The target is a DUF4258 domain-containing protein from Pseudomonadota.

Target sequence: MKPSATYTMHATQRMHERGITQAHTQIVLKYGEINCDSYVLNQKNTQKTIHDLQKNCRKATPSQQASLQHDLKILKQILDKGGVVVVEYNNAVLTCYNFNSHKRRKNYHR

The starting design is a 70-residue minibinder with three helices: NEEEEESGEAGERRMMEFLRMVSRILRTREGVAEKLRAEAKLVTSKRFRRMLLDMAEDADHDEAEQALNQ

The two are predicted to dock like this:
């Protein structure tokens, strides 16, 4: 387990506003690609991580399988969201974003 | 209607480059919020501009919270 992040009160509030839970950010910190001060799970690397963990799960003990199944559940949620980015600043989670720019409501009037 | 979204490898590359630029600003550790807002005036992507302005607000707020907790 590489990074363990501290959350500020406002990071937690921002997460709720964007539909991102601490479970999501913990998984991004655990499996995400590091890009300087950011950790990224996009669609491609989330799918790859899911496939890798499913392979490991078939070889794991029952105890290890429970932990991997939890991680897989959260990874599938991240995949459904289109990816998650976590930004760190001063050794704390500053904020997080959905990786895709999917707007809540698209304007179809043109 | 602005077309800010890019998909595939080009969109991913732009996001990763954006995050690296953000990291350069964050690592200066002084005037971070002001620098993020200044950069927001320079970017053409509406999404990236909004992200920069939001991060500037978050950075200012987190600094104020840490000062109160001293």
């Amino acid at each position: 387990m590489k990074p363990s992040a501290t959350y500020t009160m406002h990071a937690t509030q921002r997460m709720h506003e964007r539909g991102i839970t601490q479970a999501h950010t913990q998984i991004v910190l655990k499996y995400g690609e590091i890009n300087c001060d950011s950790y990224v799970l996009n669609q491609k690397n989330t799918q790859k991580t899911i496939h890798d963990l499913q392979k490991n799960c078939r070889k794991a003990t029952p105890s290890q399988q429970a932990s991997l199944q939890h991680d897989l559940k959260i990874l599938k949620q991240i995949l459904d969201k289109g990816g998650v980015v976590v930004v760190e600043y001063n050794n704390a989670v500053l904020t997080c974003y959905n990786f895709n720019s999917h707007k809540r409501r698209k304007n179809y009037h043109r | 209607n602005e077309e800010e979204e890019e998909s595939g490898e080009a969109g991913e590359r732009r996001m990763m480059e954006f995050l690296r630029m953000v990291s350069r600003i964050l690592r200066t550790r002084e005037g971070v919020a002001e620098k993020l807002r200044a950069e927001a005036k320079l970017v053409t992507s509406k999404r990236f501009r909004r992200m920069l302005l939001d991060m500037a607000e978050d950075a200012d707020h987190d600094e104020a919270e840490q000062a109160l907790n001293q």

The site spans target strands bearing Tyr89, Leu94, Thr95 and Tyr97, loops bearing Asp37 and Phe99, and a helical stretch with His10, Arg14 and Arg18. All structures here, and all gains, losses and neutral effects, are computed rather than measured. Each trial mutates the binder, starting from the best design so far, and only improvements are carried forward.

What do R47Y and D62P do in helix 3, where Arg47 hydrogen-bonds to the backbone of target Asn98 and Phe99, and Asp62 touches target Thr8?

Prediction: The pair comes out behind, with no reliable bound structure. Losing the arginine's bonds or disrupting the helix with proline could each be responsible.

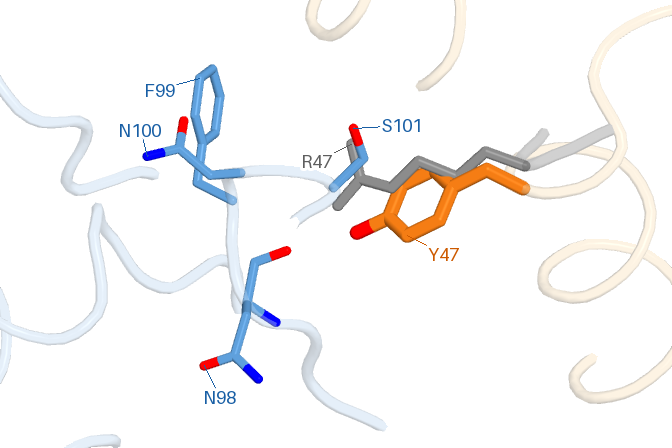
R47Y overlaid on the earlier pose near target Asn98 and Phe99, with the old side chain gray, the new one orange and target residues blue. Dashes in these pictures mark polar contacts in a single prediction; the text follows the consensus of the predictions, so the two can differ.

What follows from R29K and D54N, given that loop residue Arg29 grazes target Tyr89 and Asn90, and Asp54 in helix 3 forms a salt bridge with target Arg18?

Prediction: Modelled affinity falls sharply, and the binder's placement is uncertain. Removing a charge opposite arginine may contribute, but the two effects cannot be separated.

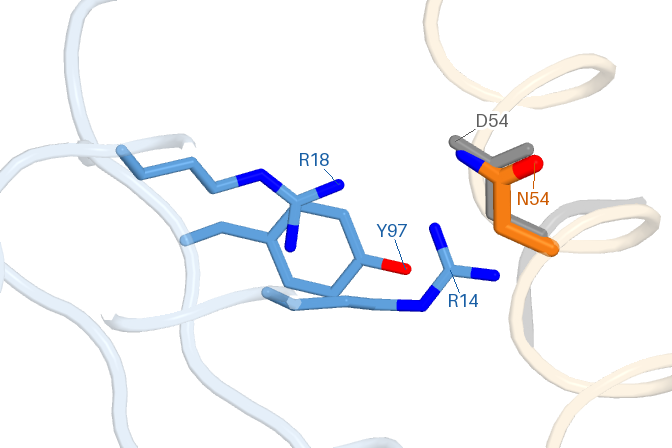
D54N beside target Arg14, Arg18 and Tyr97.

How do E12W and M51Y fare, when Glu12 in helix 1 contacts target Asn42 and Phe99, and Met51 in helix 3 lies against target Tyr97?

Prediction: They are expected to impair binding severely. No dependable pose emerges, though two bulky rings might crowd this region.

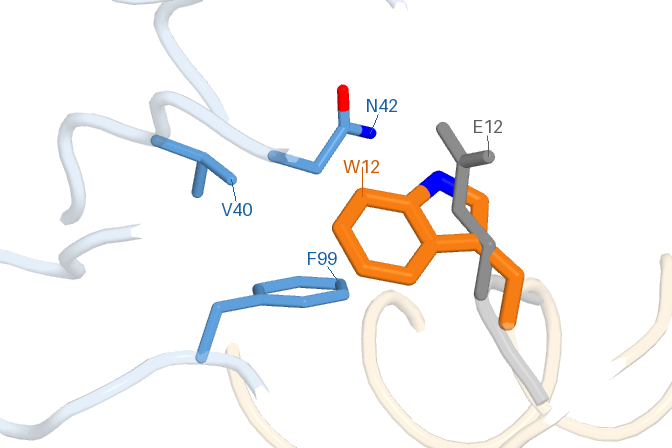
E12W overlaid on the earlier pose near target Val40, Asn42 and Phe99.

What about E5K, which reverses the charge of a helix 1 glutamate hydrogen-bonded to target Ser101?

Prediction: The mutation is tolerated, without gain. Lys5 finds no lasting partner, suggesting that the original bond adds little.

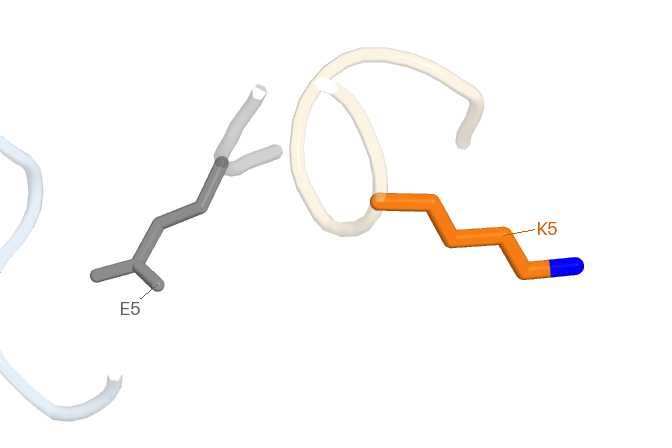
E5K with the old binder overlaid on the new pose and no target residue near enough to draw.

What happens with N1I and L26E, where terminal Asn1 has no steady target contact and Leu26 in helix 1 rests on target Tyr89?

Prediction: The pair is strongly damaging in the model, leaving no trustworthy pose. The likelier cause is a charge replacing leucine at a hydrophobic contact.

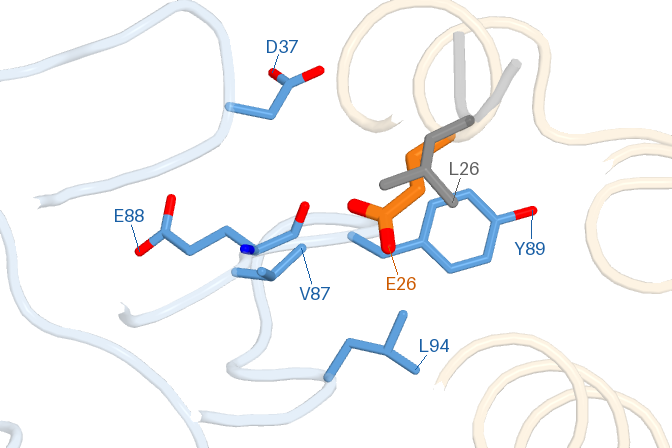
L26E overlaid on the earlier pose near target Asp37, Tyr89 and Leu94.

How does M15H affect the design, given that Met15 in helix 1 leans on target Phe99?

Prediction: Computed affinity rises, and the mutation is kept. His15 touches target Phe99 and Tyr97 and hydrogen-bonds to the latter. Its polar ring apparently outweighs the contacts that binder Met51 and Met55 lose with that tyrosine.

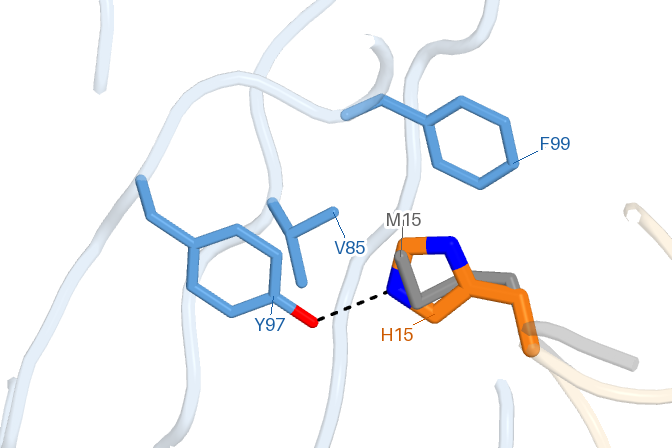
M15H beside target Val85, Tyr97 and Phe99.

What comes of E12D and H61Y, with Glu12 now touching target Phe99 and His61 in helix 3 touching target His10?

Prediction: The pair comes out ahead and is carried forward. Both new residues keep the same partners, so the contacts do not explain the gain.

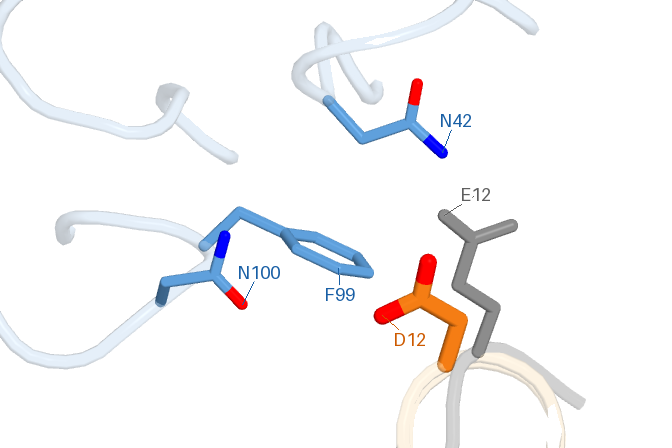
E12D beside target Asn42, Phe99 and Asn100.

And G11E with M55F, where Gly11 in helix 1 lacks a steady partner and Met55 in helix 3 meets target Leu94 and Thr95?

Prediction: The combination is advantageous, and both mutations stay. Phe55 lies against target Thr95 and Tyr97, while Glu11 only brushes target His102. Aromatic packing may help, as may a steadier helix without glycine.

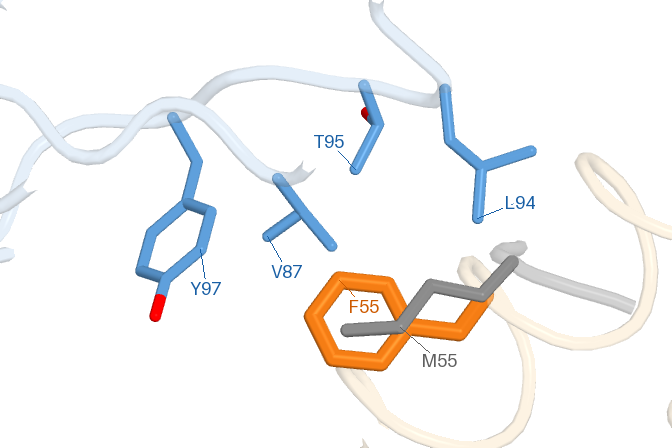
M55F among target Val87, Leu94, Thr95 and Tyr97.

What do D54R and D62A change, when Asp54 pairs with target Arg18 and Asp62 now sits against target Leu94?

Prediction: Modelled affinity hardly moves, although Arg54 approaches the like charges of target Arg14 and Arg18. New contacts from binder Glu63 and Glu65 may compensate. The salt bridge seems dispensable here, so its loss alone is a doubtful explanation for the earlier result with D54N.

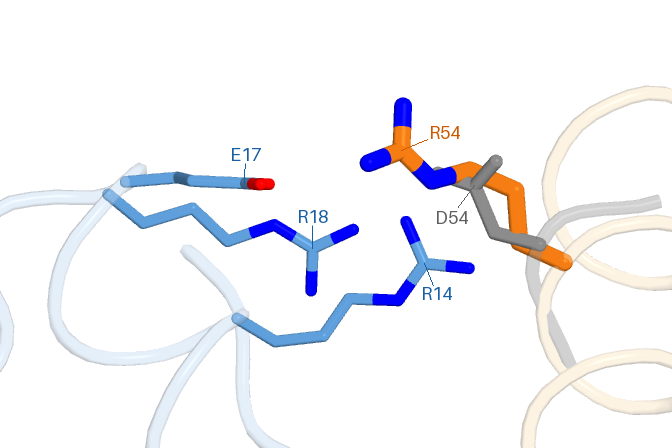
D54R beside target Arg14, Glu17 and Arg18.

How do H15F and R47Y fare, given the hydrogen bonds from His15 to target Tyr97 and from Arg47 to target Asn98, Phe99 and Ser101?

Prediction: They are expected to impair binding. Phe15 loses target Tyr97, and Tyr47 trades the arginine's backbone bonds for one to target His102. Either loss could matter.

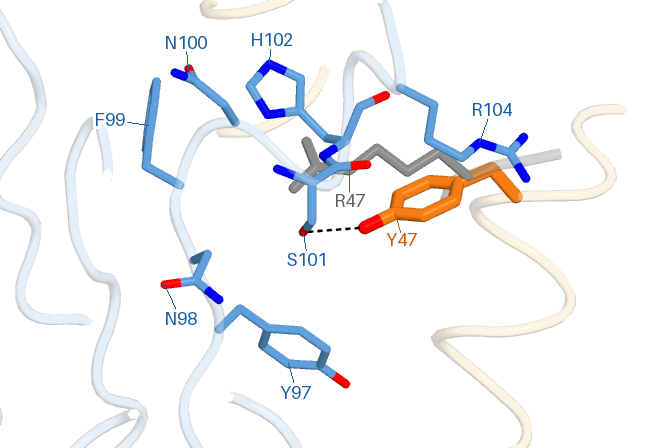
R47Y near target Asn98, Phe99, Ser101 and His102.

What results from L36F and D62L, where Leu36 in helix 2 has no steady target contact and Asp62 touches target Leu94?

Prediction: Computed affinity rises, and both join the best design so far. Leu62 nestles against target Thr8, Tyr89 and Leu94, a largely nonpolar patch that plausibly prefers leucine to a carboxylate. Phe36 stays off the interface but could contribute within the binder.

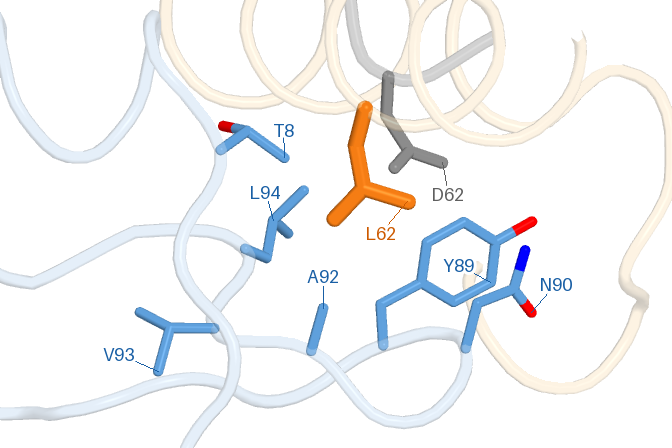
D62L among target Thr8, Tyr89 and Leu94.

What about Y61M and Q66F in helix 3, with Tyr61 against target His10 and Gln66 hydrogen-bonded to target Asn90?

Prediction: The pair comes out level. Met61 keeps the histidine contact, and Phe66 replaces hydrogen bonding with packing. A new bond from binder Arg29 to target Asn90 may offset the loss.

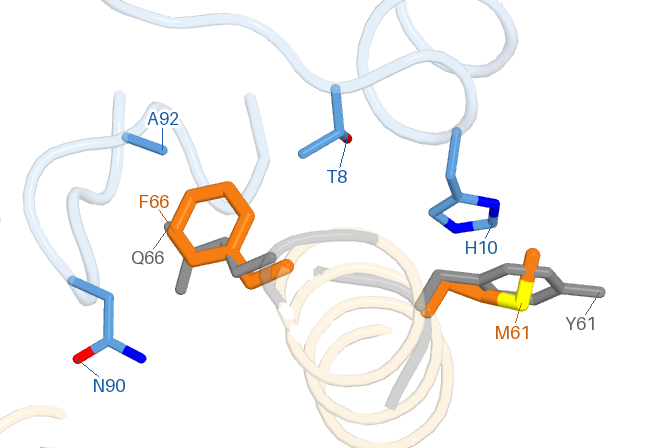
Q66F and Y61M near target Asn90 and His10.

What follows from F55Y and D58Q, when Phe55 touches target Thr95 and Tyr97, and Asp58 in helix 3 hydrogen-bonds to target His10 and Thr95 and pairs with target Arg14?

Prediction: Expected affinity falls steeply. Gln58 still packs but loses the salt bridge and hydrogen bonds, while Tyr55 gains a bond to target Tyr97. Losing the aspartate's network is the likelier cause.

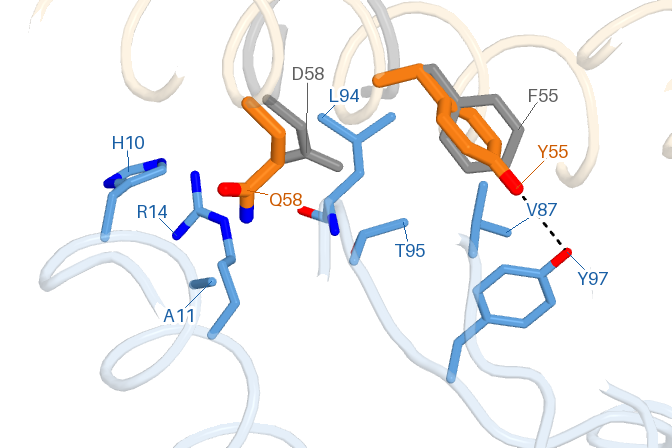
D58Q and F55Y near target His10, Arg14, Thr95 and Tyr97.

How about D58W and Y61W, replacing that same aspartate and the tyrosine resting on target His10?

Prediction: This variant comes out far behind. Both tryptophans touch target His10, and Trp58 also reaches target Ala11, Arg14, Leu94 and Thr95. Broad packing seemingly cannot replace the charged and polar bonds, though the combined bulk may also hurt.

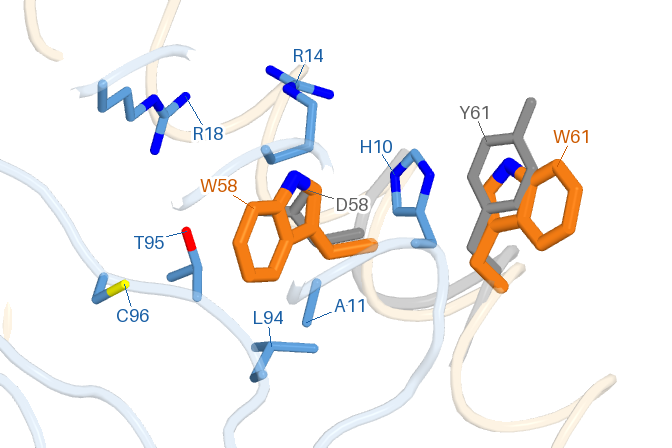
D58W and Y61W near target His10, Arg14, Leu94 and Thr95.

What does Y61M do alone, at the tyrosine's contact with target His10?

Prediction: It is tolerated, with no real change. Methionine appears to cover the histidine about as well, which implies that Q66F is also roughly neutral in the earlier pair.

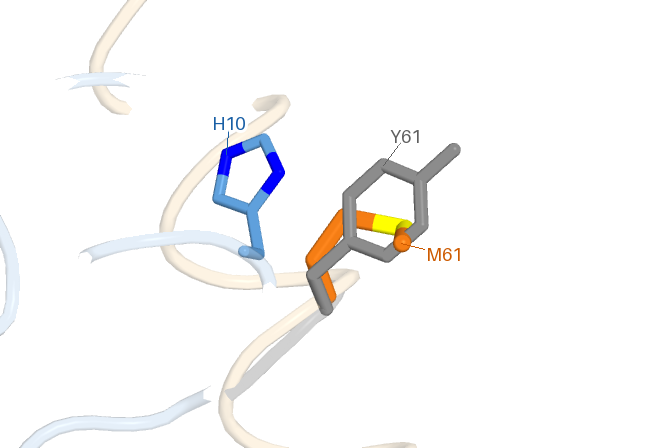
Y61M beside target His10.

What if H15M and F55M restore two starting methionines, where His15 and Phe55 both contact target Tyr97?

Prediction: Modelled affinity falls. Met55 retains the phenylalanine's partners, whereas Met15 loses the hydrogen bonds to target Tyr97 and the Phe99 backbone. That points to position 15, in keeping with the earlier gain from M15H alone.

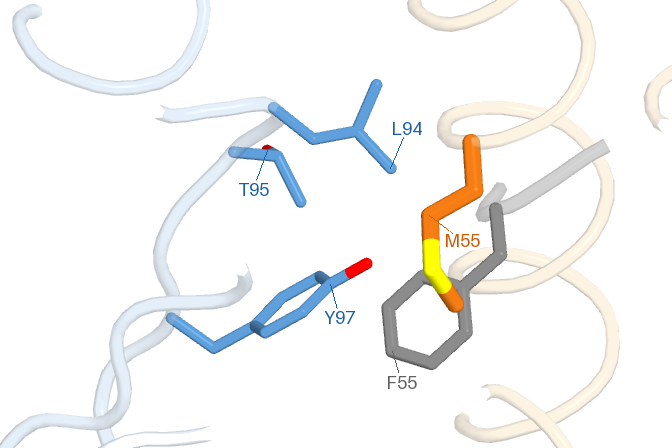
F55M beside target Leu94, Thr95 and Tyr97.

How do Y61D and Q66R fare, replacing Tyr61 against target His10 and Gln66 bonded to target Asn90?

Prediction: They are computed to be severely damaging. Both positions keep those partners, but binder Asp58 loses its bond to target His10. Another carboxylate nearby may disturb that network, although Arg66 could share the blame.

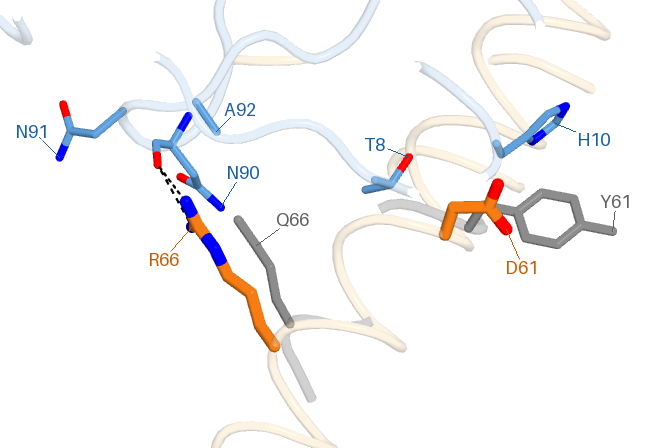
Q66R and Y61D near target Thr8, His10 and Asn90.

What does V32I do in helix 2, where Val32 touches target Tyr89?

Prediction: Expected affinity holds steady. Ile32 meets the same ring, so its extra carbon apparently adds little.

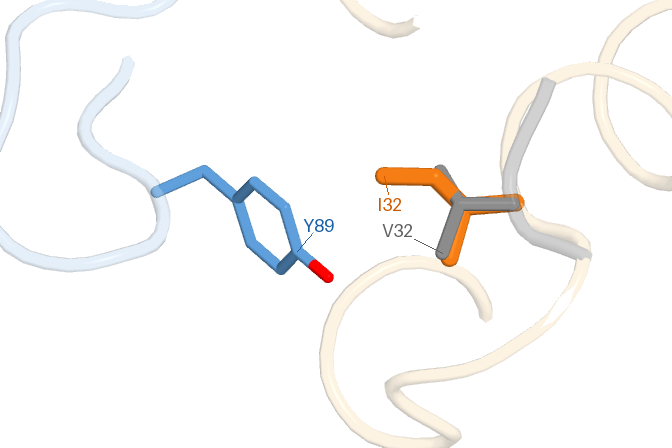
V32I beside target Tyr89.

What comes of H15W and Y61N, with His15 bonded to target Tyr97 and Phe99, and Tyr61 against target His10?

Prediction: The pair comes out behind. Trp15 keeps the packing and backbone bond but loses the hydrogen bond to target Tyr97, and Asn61 still touches the histidine. The missing bond, the smaller side chain at 61 or bonds lost by binder Arg20 and Arg47 may be responsible.

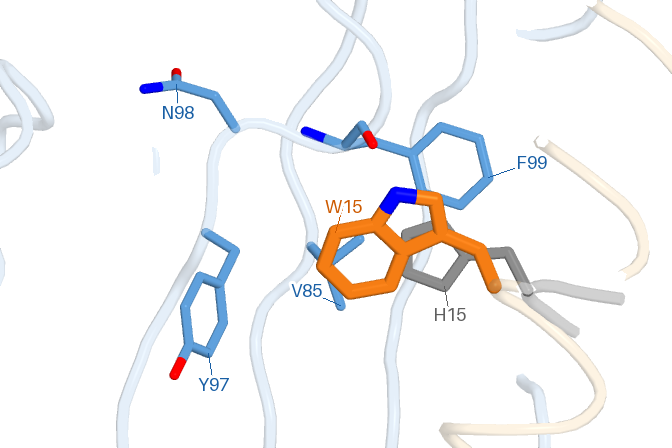
H15W beside target Tyr97 and Phe99.

The best design overall carries G11E, E12D, M15H, L36F, M55F, H61Y and D62L. It comes out far ahead of the start in the prediction, with a confidently modelled interface.

Final sequence: NEEEEESGEAEDRRHMEFLRMVSRILRTREGVAEKFRAEAKLVTSKRFRRMLLDFAEDADYLEAEQALNQ

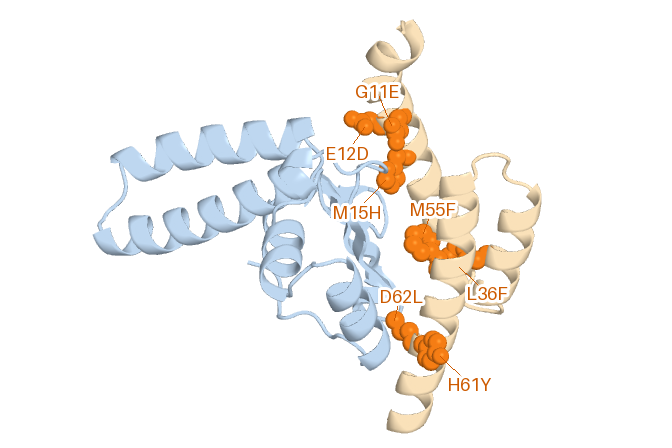
The final complex, with the target pale blue, the binder pale orange and side chains that differ from the start as orange spheres.

What does this target want from a binder? The predictions favor histidine at binder position 15, packing and hydrogen-bonding at target Tyr97 and Phe99; this is the only gain traced to a single mutation. Paired mutations suggest keeping Asp58 against target His10, Arg14 and Thr95, and Arg47 against the backbone of target Asn98 and Phe99. They also support hydrophobic Leu26 and Leu62 at target Tyr89 and Leu94, and Phe55 at target Thr95 and Tyr97. Tyrosine and methionine serve about equally at binder position 61, while positions 5 and 32 tolerate the mutations tried.

With the caution that these changes come in pairs, the predictions favor avoiding charge at binder position 26, proline at 62, small polar residues at 61, large rings at 12 and 51 together, and replacements that give up the polar bonds of His15, Arg47 or Asp58.